# Mutating a minibinder against a Flavobacterium BON domain-containing protein

Target sequence: MRTSVEIKTSSWKQKNDYTIAQAVLDAFKWNWNTINNSIYVQVMNGQVTLTGKLEWHYQKEAATRAVNNLIGVKEVVNNISVDSKLIIPINKKNIKRALKNHVALDYASIVIAIYKNDIILKGTVDSFYQKELAEKITWKTPGVRNVKNNLKVIHEPIEK

Starting binder: NLPSLSEFLGNFLEDLAGFLEDLVAAFGDEDGEFEFTPEVRRILRRFMREFLDQFREYLRAFREQQ

Modelled complex:
Amino acid sequence: MRTSVEIKTSSWKQKNDYTIAQAVLDAFKWNWNTINNSIYVQVMNGQVTLTGKLEWHYQKEAATRAVNNLIGVKEVVNNISVDSKLIIPINKKNIKRALKNHVALDYASIVIAIYKNDIILKGTVDSFYQKELAEKITWKTPGVRNVKNNLKVIHEPIEK
Amino acid sequence: NLPSLSEFLGNFLEDLAGFLEDLVAAFGDEDGEFEFTPEVRRILRRFMREFLDQFREYLRAFREQQ
């Protein structure tokens, strides 16, 4: 088992807390589908405190659920932090490829600027249809949270 | 102690539901619409691989208690 769990009790003479701590280890072994986690468990007078780092919020919730059901547990304090790995980095090459591969955009001159998870489209297109299409394709890229469409239309008449 | 198969699979189903909620929160738009991009597929495959590895360990332990 690749799970790293360290257990601390604040009272070495309280066998109930020690029994709870061992039950937490068993619960994490089989009731929690995570790998390479470093979770620290402290048990004091039936209160279980969890600290450490997990990749996903569902894992943090699963840890609380696994401990809440154990005999002798009076309260669970879950201080585990969820890692920012849930924020997916934008792959600029994927945006460029998607825009270049679309036949409707063959003659567009599009420049992409990335600011964390925000995308700015700059350059020129031949129509408002192309401008909207480029934005739509960009929104489908993993990790994109906002698109600012600064594309300039150079050939389409402005309609009222 | 080794959980029953029902308990093990029940915990998996709750983890799956929570994982899917996290995916929608991370990759969904404001309307909850969501695409299966290559990166989302990689994340899904990792989740399923980790489950299958644990399920194999569970089945091995279950057979050893027989």
């Amino acid at each position: 088992m690749r799970t790293s769990v360290e257990i601390k009790t604040s009272s070495w003479k309280q066998k109930n807390d020690y029994t709870i701590a061992q039950a937490v280890l068993d619960a994490f072994k089989w009731n929690w589908n995570t790998i390479n986690n470093s979770i620290y468990v402290q048990v004091m007078n039936g209160q279980v405190t969890l600290t450490g780092k997990l990749e996903w919020h569902y894992q943090k919730e699963a840890a609380t659920r696994a401990v809440n059901n154990l005999i002798g547990v009076k309260e669970v304090v879950n201080n585990i932090s969820v890692d920012s790995k849930l924020i997916i980095p934008i792959n600029k090459k994927n945006i460029k490829r998607a825009l270049k591969n679309h036949v409707a955009l063959d003659y567009a001159s599009i420049v992409i600027a990335i600011y964390k998870n925000d995308i700015i489209l700059k350059g020129t297109v031949d129509s408002f249809y192309q401008k909207e299409l480029a934005e739509k394709i960009t929104w489908k890229t993993p990790g994109v949270r906002n698109v600012k469409n600064n594309l300039k239309v150079i050939h389409e008449p402005i309609e009222k | 102690n080794l959980p029953s198969l029902s308990e093990f699979l029940g915990n998996f189903l709750e983890d799956l539901a929570g994982f899917l909620e996290d995916l929608v929160a991370a990759f969904g738009d404001e309307d909850g619409e969501f695409e299966f991009t290559p990166e989302v597929r990689r994340i899904l495959r990792r989740f399923m691989r980790e489950f299958l590895d644990q399920f194999r360990e569970y089945l091995r332990a279950f057979r050893e208690q027989q």

All structures and outcomes here come from computation, not experiment.

## Step 1: L2Q + D22F + R46A + Q54H

The binder's Leu2 rests on target Trp30 and its Arg46 pairs with Glu55, while Asp22 and Gln54 hydrogen-bond to the target's backbone. When these mutations are modeled, the complex is greatly destabilized. No reliable pose emerges, perhaps because several anchors change at once.

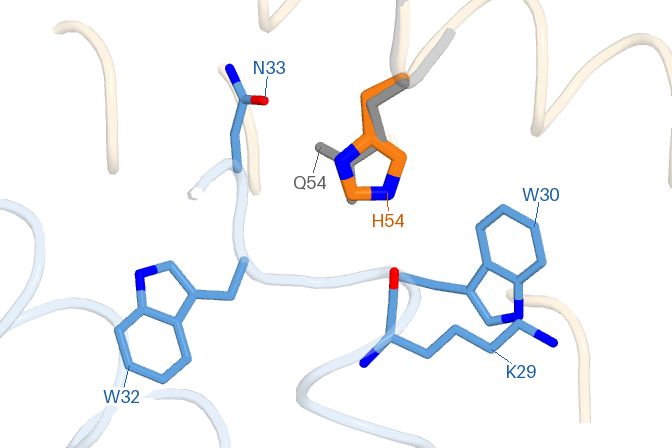
Q54H near target Lys29, Trp30 and Trp32, with the old side chain gray, the new one orange and target residues blue. The close-ups each come from a single predicted structure, whose polar contacts are dashed; the text goes by what most predictions agree on, which may be fewer bonds.

## Step 2: T37K + E39L

Binder Thr37 has no lasting contact, and Glu39 only grazes the target around Ile88. Introduced together, the mutations are predicted to be neutral for binding. Neither new residue engages the target, which probably explains the tie. The starting design remains the parent.

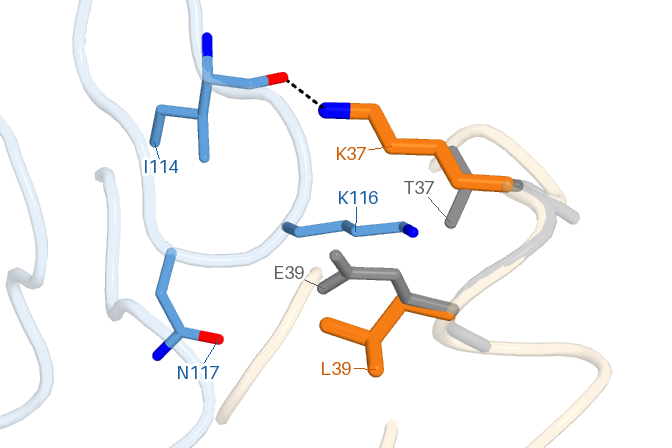
T37K and E39L with target Ile114, Lys116 and Asn117.

## Step 3: F8P + F19Y

Binder Phe8 brushes target Trp30, and Phe19 lies against Trp56 and Tyr58. The variant is predicted to bind far less avidly than the parent. Tyr19 keeps both partners and Pro8 reaches target Trp32, but the binder shifts and its Pro3 leaves Trp30. Proline may distort the first helix.

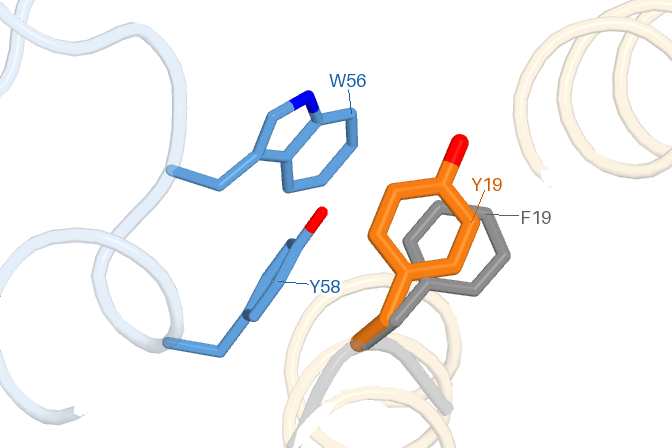
F19Y beside target Trp56 and Tyr58.

## Step 4: F8I + F19D

The same phenylalanines change, one near target Trp30, the other on Trp56 and Tyr58. Against the parent, this pair loses heavily on predicted binding. The model cannot place it with confidence, plausibly because burying a carboxylate against aromatic rings is costly.

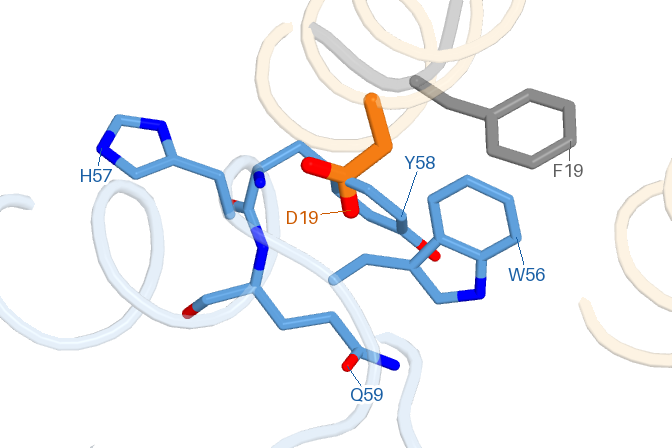
F19D near target Trp56, His57 and Tyr58.

## Step 5: L2F + P3D

Leu2 and Pro3, in the binder's opening loop, both lean on target Trp30. The modeled complex is strongly destabilized. Neither replacement holds a contact, the pose moves, and binder Gln54 loses its hydrogen bond to Lys29. The loop may help steady this end of the interface.

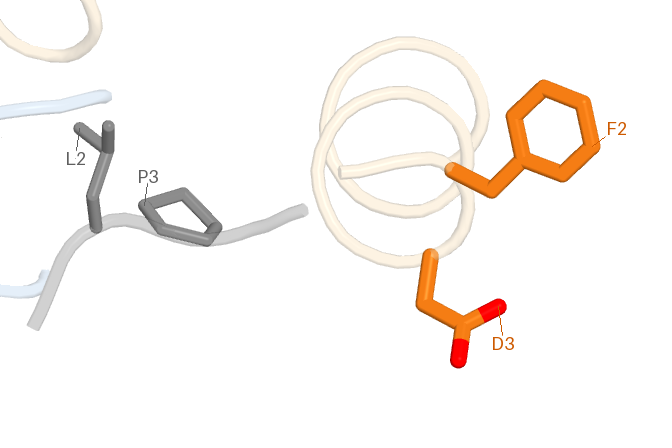
L2F and P3D, with no target residue close enough to draw.

## Step 6: F19L + D22I

Binder Phe19 touches target Trp56 and Tyr58, while Asp22 hydrogen-bonds to the backbone of His57 and Tyr58. The mutations are a major predicted setback for binding. In a shifted pose, Leu19 retains only Tyr58, and Ile22 gains target Pro142 but forfeits the hydrogen bonds. Extra nonpolar contact apparently cannot replace what is lost.

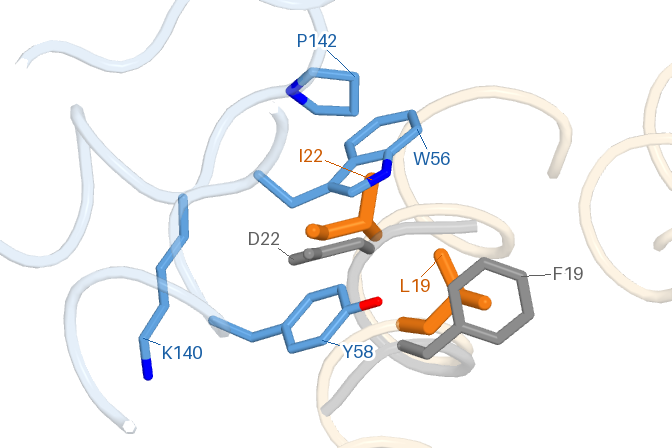
F19L and D22I near target Trp56, Tyr58 and Pro142.

## Step 7: F19Y + F51Y

Each mutation adds a hydroxyl to a binder ring: Phe19, on target Trp56 and Tyr58, and Phe51, which skims Asn33. The variant is expected to bind much less avidly than the parent. It finds no convincing pose, possibly because one or both hydroxyls lack room or a partner.

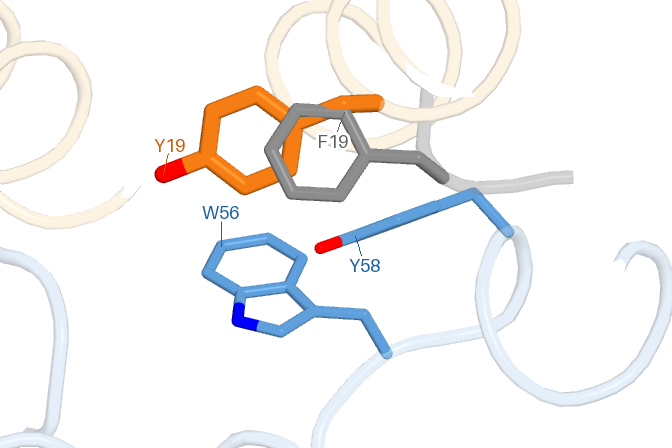
F19Y against target Trp56 and Tyr58.

## Step 8: D15N + I43H

Binder Asp15 touches target Tyr58 and forms a salt bridge with Arg65, while Ile43 sits on Trp56. Against the parent, this pair wins on predicted binding, and it becomes the new parent.

Asn15 keeps Tyr58, hydrogen-bonds to Arg65 and the backbone of Asn31, and meets Trp32. His43 keeps Trp56 and adds target Leu86. Unlike a carboxylate, an amide both donates and accepts hydrogen bonds, which may suit this spot, though either mutation could be responsible.

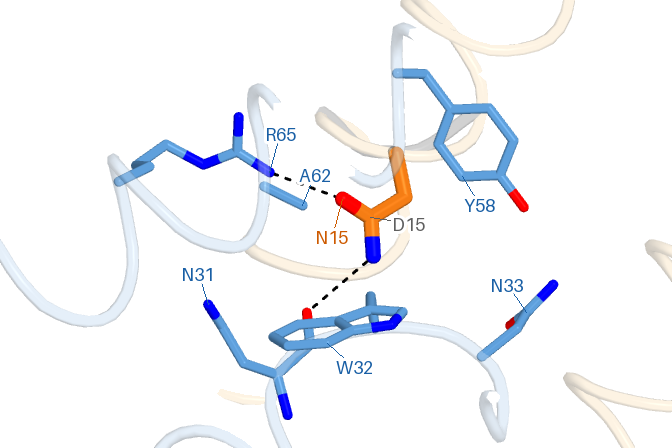
D15N among target Asn31, Trp32, Tyr58 and Arg65.

## Step 9: E14D + A26I + F27Y + Q54N

Binder Glu14 lies against target Arg65, Ala26 has no regular partner, Phe27 now only grazes Ile88, and Gln54 bonds to the backbone of Lys29 and Trp32. When the mutations are modeled, the complex is stabilized, and all four carry forward.

Asp14 forms a salt bridge with Arg65, Ile26 reaches Trp56, Ser84 and Ile88, and Tyr27 settles on Ile88. Asn54 keeps the Lys29 bond and rests against Trp32. Fuller packing around Ile88 is a plausible cause, but no mutation is tested alone.

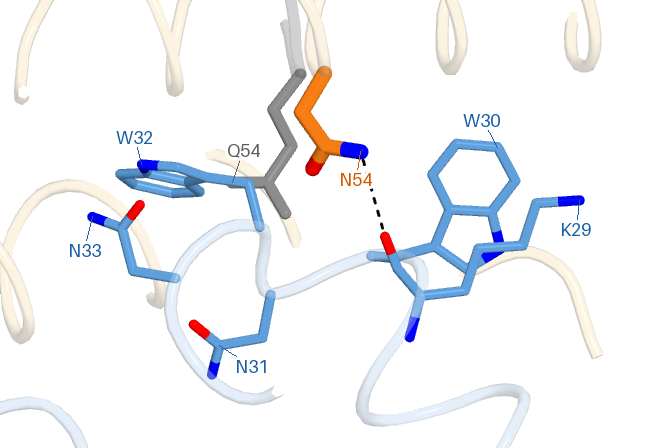
Q54N beside target residues Lys29 through Asn33.

## Step 10: L2Y + F12H + D22S + E50P

Binder Leu2 touches target Trp30, Phe12 and Glu50 touch Trp32, and Asp22 binds the backbone of His57 and Tyr58. The set is a severe predicted setback. Tyr2 stays on Trp30, but His12 and Pro50 leave Trp32, Ser22 lacks the backbone bonds, and binder Asn15 releases Arg65. Proline may also disrupt the second helix.

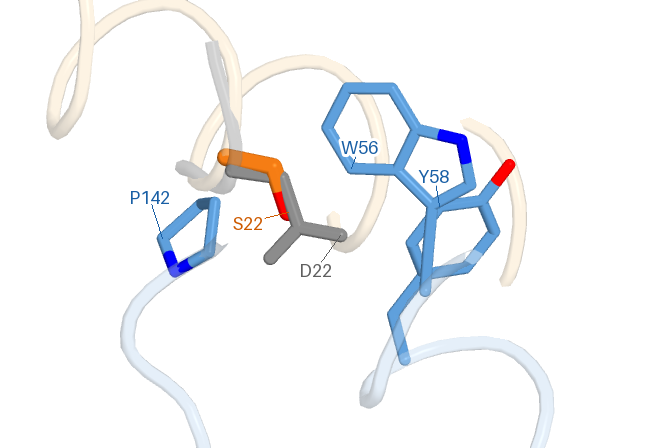
D22S near target Trp56, Tyr58 and Pro142.

## Step 11: N15M + D22L + H43T + E50I

Binder Asn15, Asp22 and His43 hydrogen-bond to the target, the last to the backbone of Ile87, and Glu50 touches Trp32. The variant is predicted to bind far more weakly than the parent. Its placement is uncertain, perhaps because methionine and leucine cannot supply the lost hydrogen bonds.

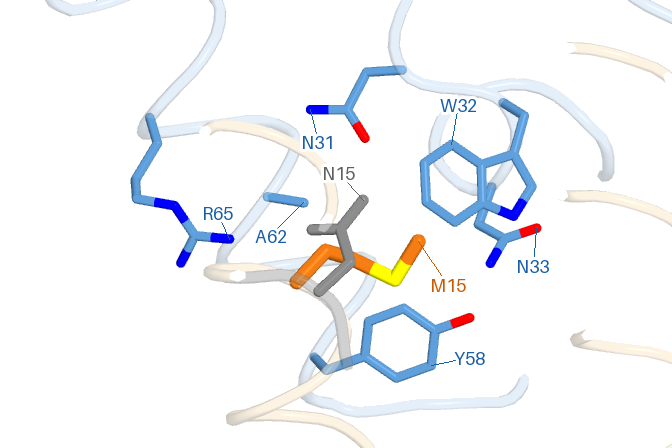
N15M among target Asn31, Trp32, Tyr58 and Arg65.

## Step 12: L2K + D22Y + E39I + F51R

Binder Leu2 and Phe51 contact target Trp30 and Trp32 respectively, Asp22 holds the backbone of His57 and Tyr58, and Glu39 is free. Against the parent, this set is expected to lose by a wide margin. No dependable pose results. Two nonpolar contacts turn charged and the aspartate is gone, any of which could matter.

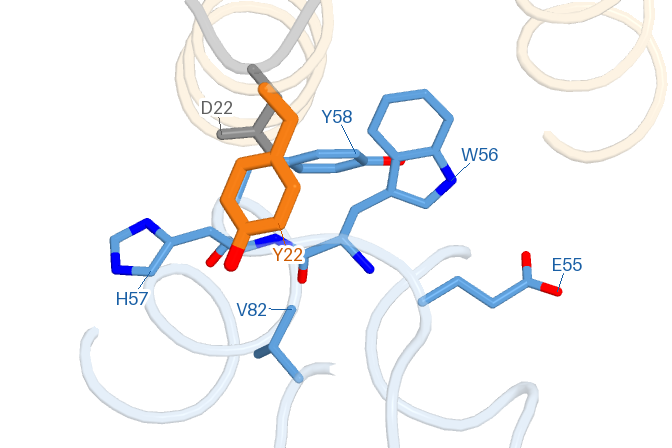
D22Y near target Trp56, His57 and Tyr58.

## Step 13: P3N + F12Y + F19K + Y27F

Binder Pro3 meets target Trp30, Phe12 meets Trp32, Phe19 meets Trp56 and Tyr58, and Tyr27 meets Ile88. The modeled complex is sharply destabilized. Tyr12 and Lys19 keep their partners, but Asn3 and Phe27 lose theirs, and binder Asn54 releases Lys29. Both ends of the interface seem to loosen.

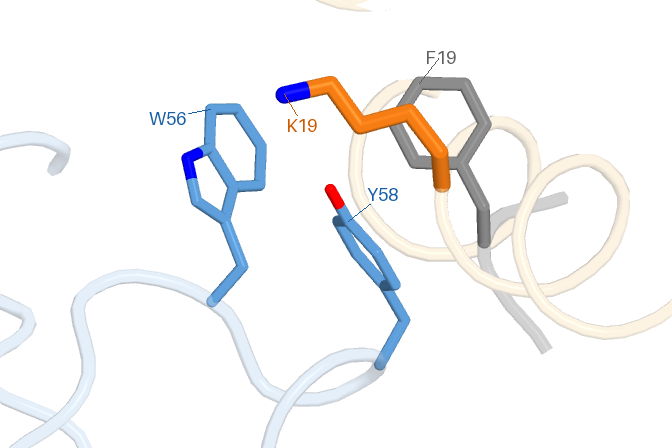
F19K beside target Trp56 and Tyr58.

## Step 14: F8L + Y27L

In the parent, Phe8 lies on target Trp30 and Tyr27 on Ile88. These mutations are a predicted setback for binding. Leu8 keeps Trp30, but Leu27 loses Ile88, the binder shifts, and its Arg46 separates from Glu55. Leucine may be too short at position 27.

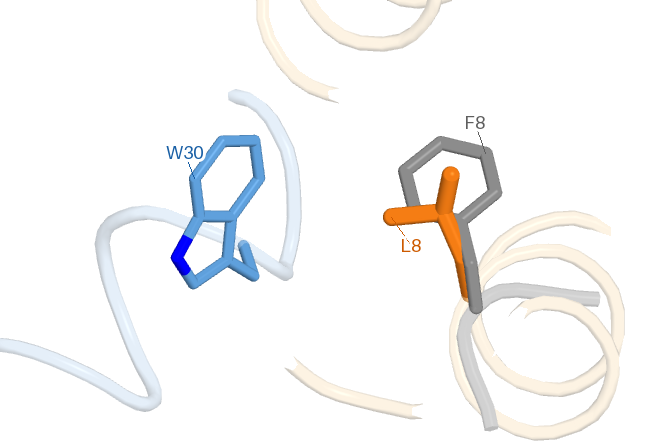
F8L next to target Trp30.

## Step 15: F19V + Y58H

Binder Phe19 contacts target Trp56 and Tyr58, while the binder's own Tyr58 contacts Trp30. The variant is predicted to bind less avidly than the parent. Both replacements keep their partners, so the contacts alone do not explain this, though smaller side chains may bury less surface.

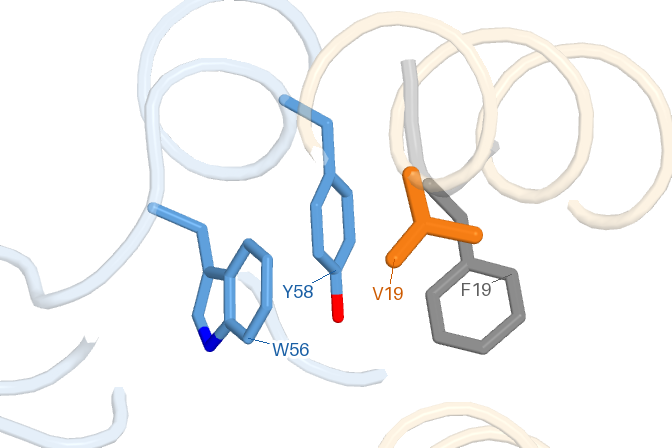
F19V beside target Trp56 and Tyr58.

## Step 16: N15E + G18H

Binder Asn15 hydrogen-bonds to target Asn31 and Arg65, and Gly18 just brushes Tyr58. Against the parent, the pair is predicted to lose substantially. Glu15 touches only Asn33, His18 lies against Arg65, and binder Asn54 drops its Lys29 bond. The larger side chains may crowd a close fit.

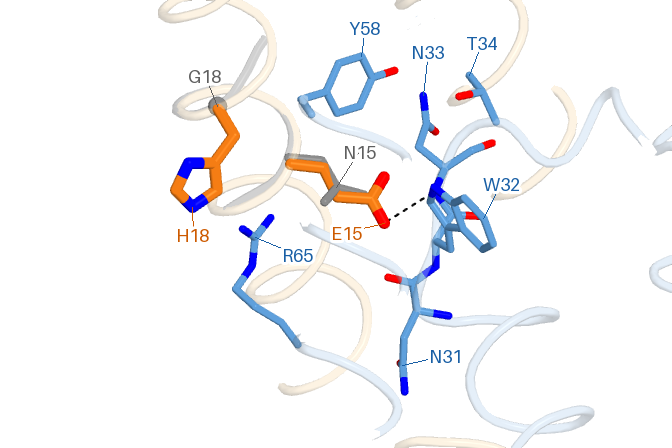
N15E and G18H near target Asn31, Asn33, Tyr58 and Arg65.

## Step 17: D22K + E39T

Binder Asp22 bonds to the backbone of target His57 and Tyr58, while Glu39 has no stable contact. When the pair is modeled, the complex is greatly destabilized and has no trustworthy pose. Position 39 tolerated a change in step 2, so suspicion falls on Lys22, which cannot accept hydrogen bonds as aspartate does.

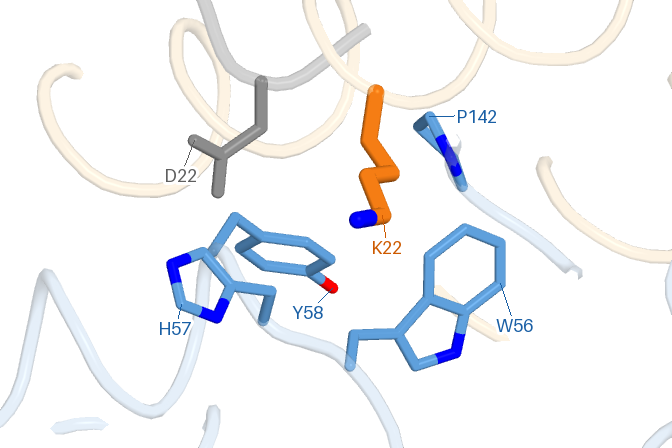
D22K near target Trp56, His57 and Tyr58.

## The final design

The best design comes from step 9 and carries E14D + D15N + A26I + F27Y + I43H + Q54N. It is predicted to bind far better than the starting binder, with a confidently modeled interface.

Final binder: NLPSLSEFLGNFLDNLAGFLEDLVAIYGDEDGEFEFTPEVRRHLRRFMREFLDNFREYLRAFREQQ

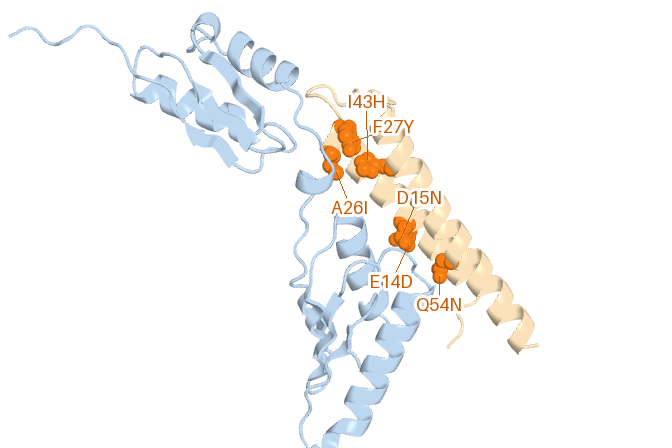
The final complex, with the target pale blue, the binder pale orange and the mutated side chains as orange spheres.

## What this target wants from a binder

The predictions favor covering the target's aromatic residues with mostly nonpolar side chains. Binder Leu2, Pro3, Phe8 and Tyr58 gather around Trp30, and Phe12, Phe47 and Phe51 around Trp32. Phe19 spans target Trp56 and Tyr58, while Ile26 and Tyr27 extend the packing to Ile88.

They also favor compact polar groups at specific sites. Binder Asp22 bonds to the backbone of target His57 and Tyr58, Asn15 links Asn31 and Arg65, Asn54 holds Lys29, and His43 reaches Ile87. Binder Asp14 and Arg46 complement the charges of target Arg65 and Glu55.

Avoid replacing Asp22 or Phe19, since every variant that does so is predicted to bind worse. The models also discourage longer side chains at position 15, prolines within the helices, and losing the opening loop's hold on Trp30. Because mutations always come in groups, these preferences for individual positions remain inferences.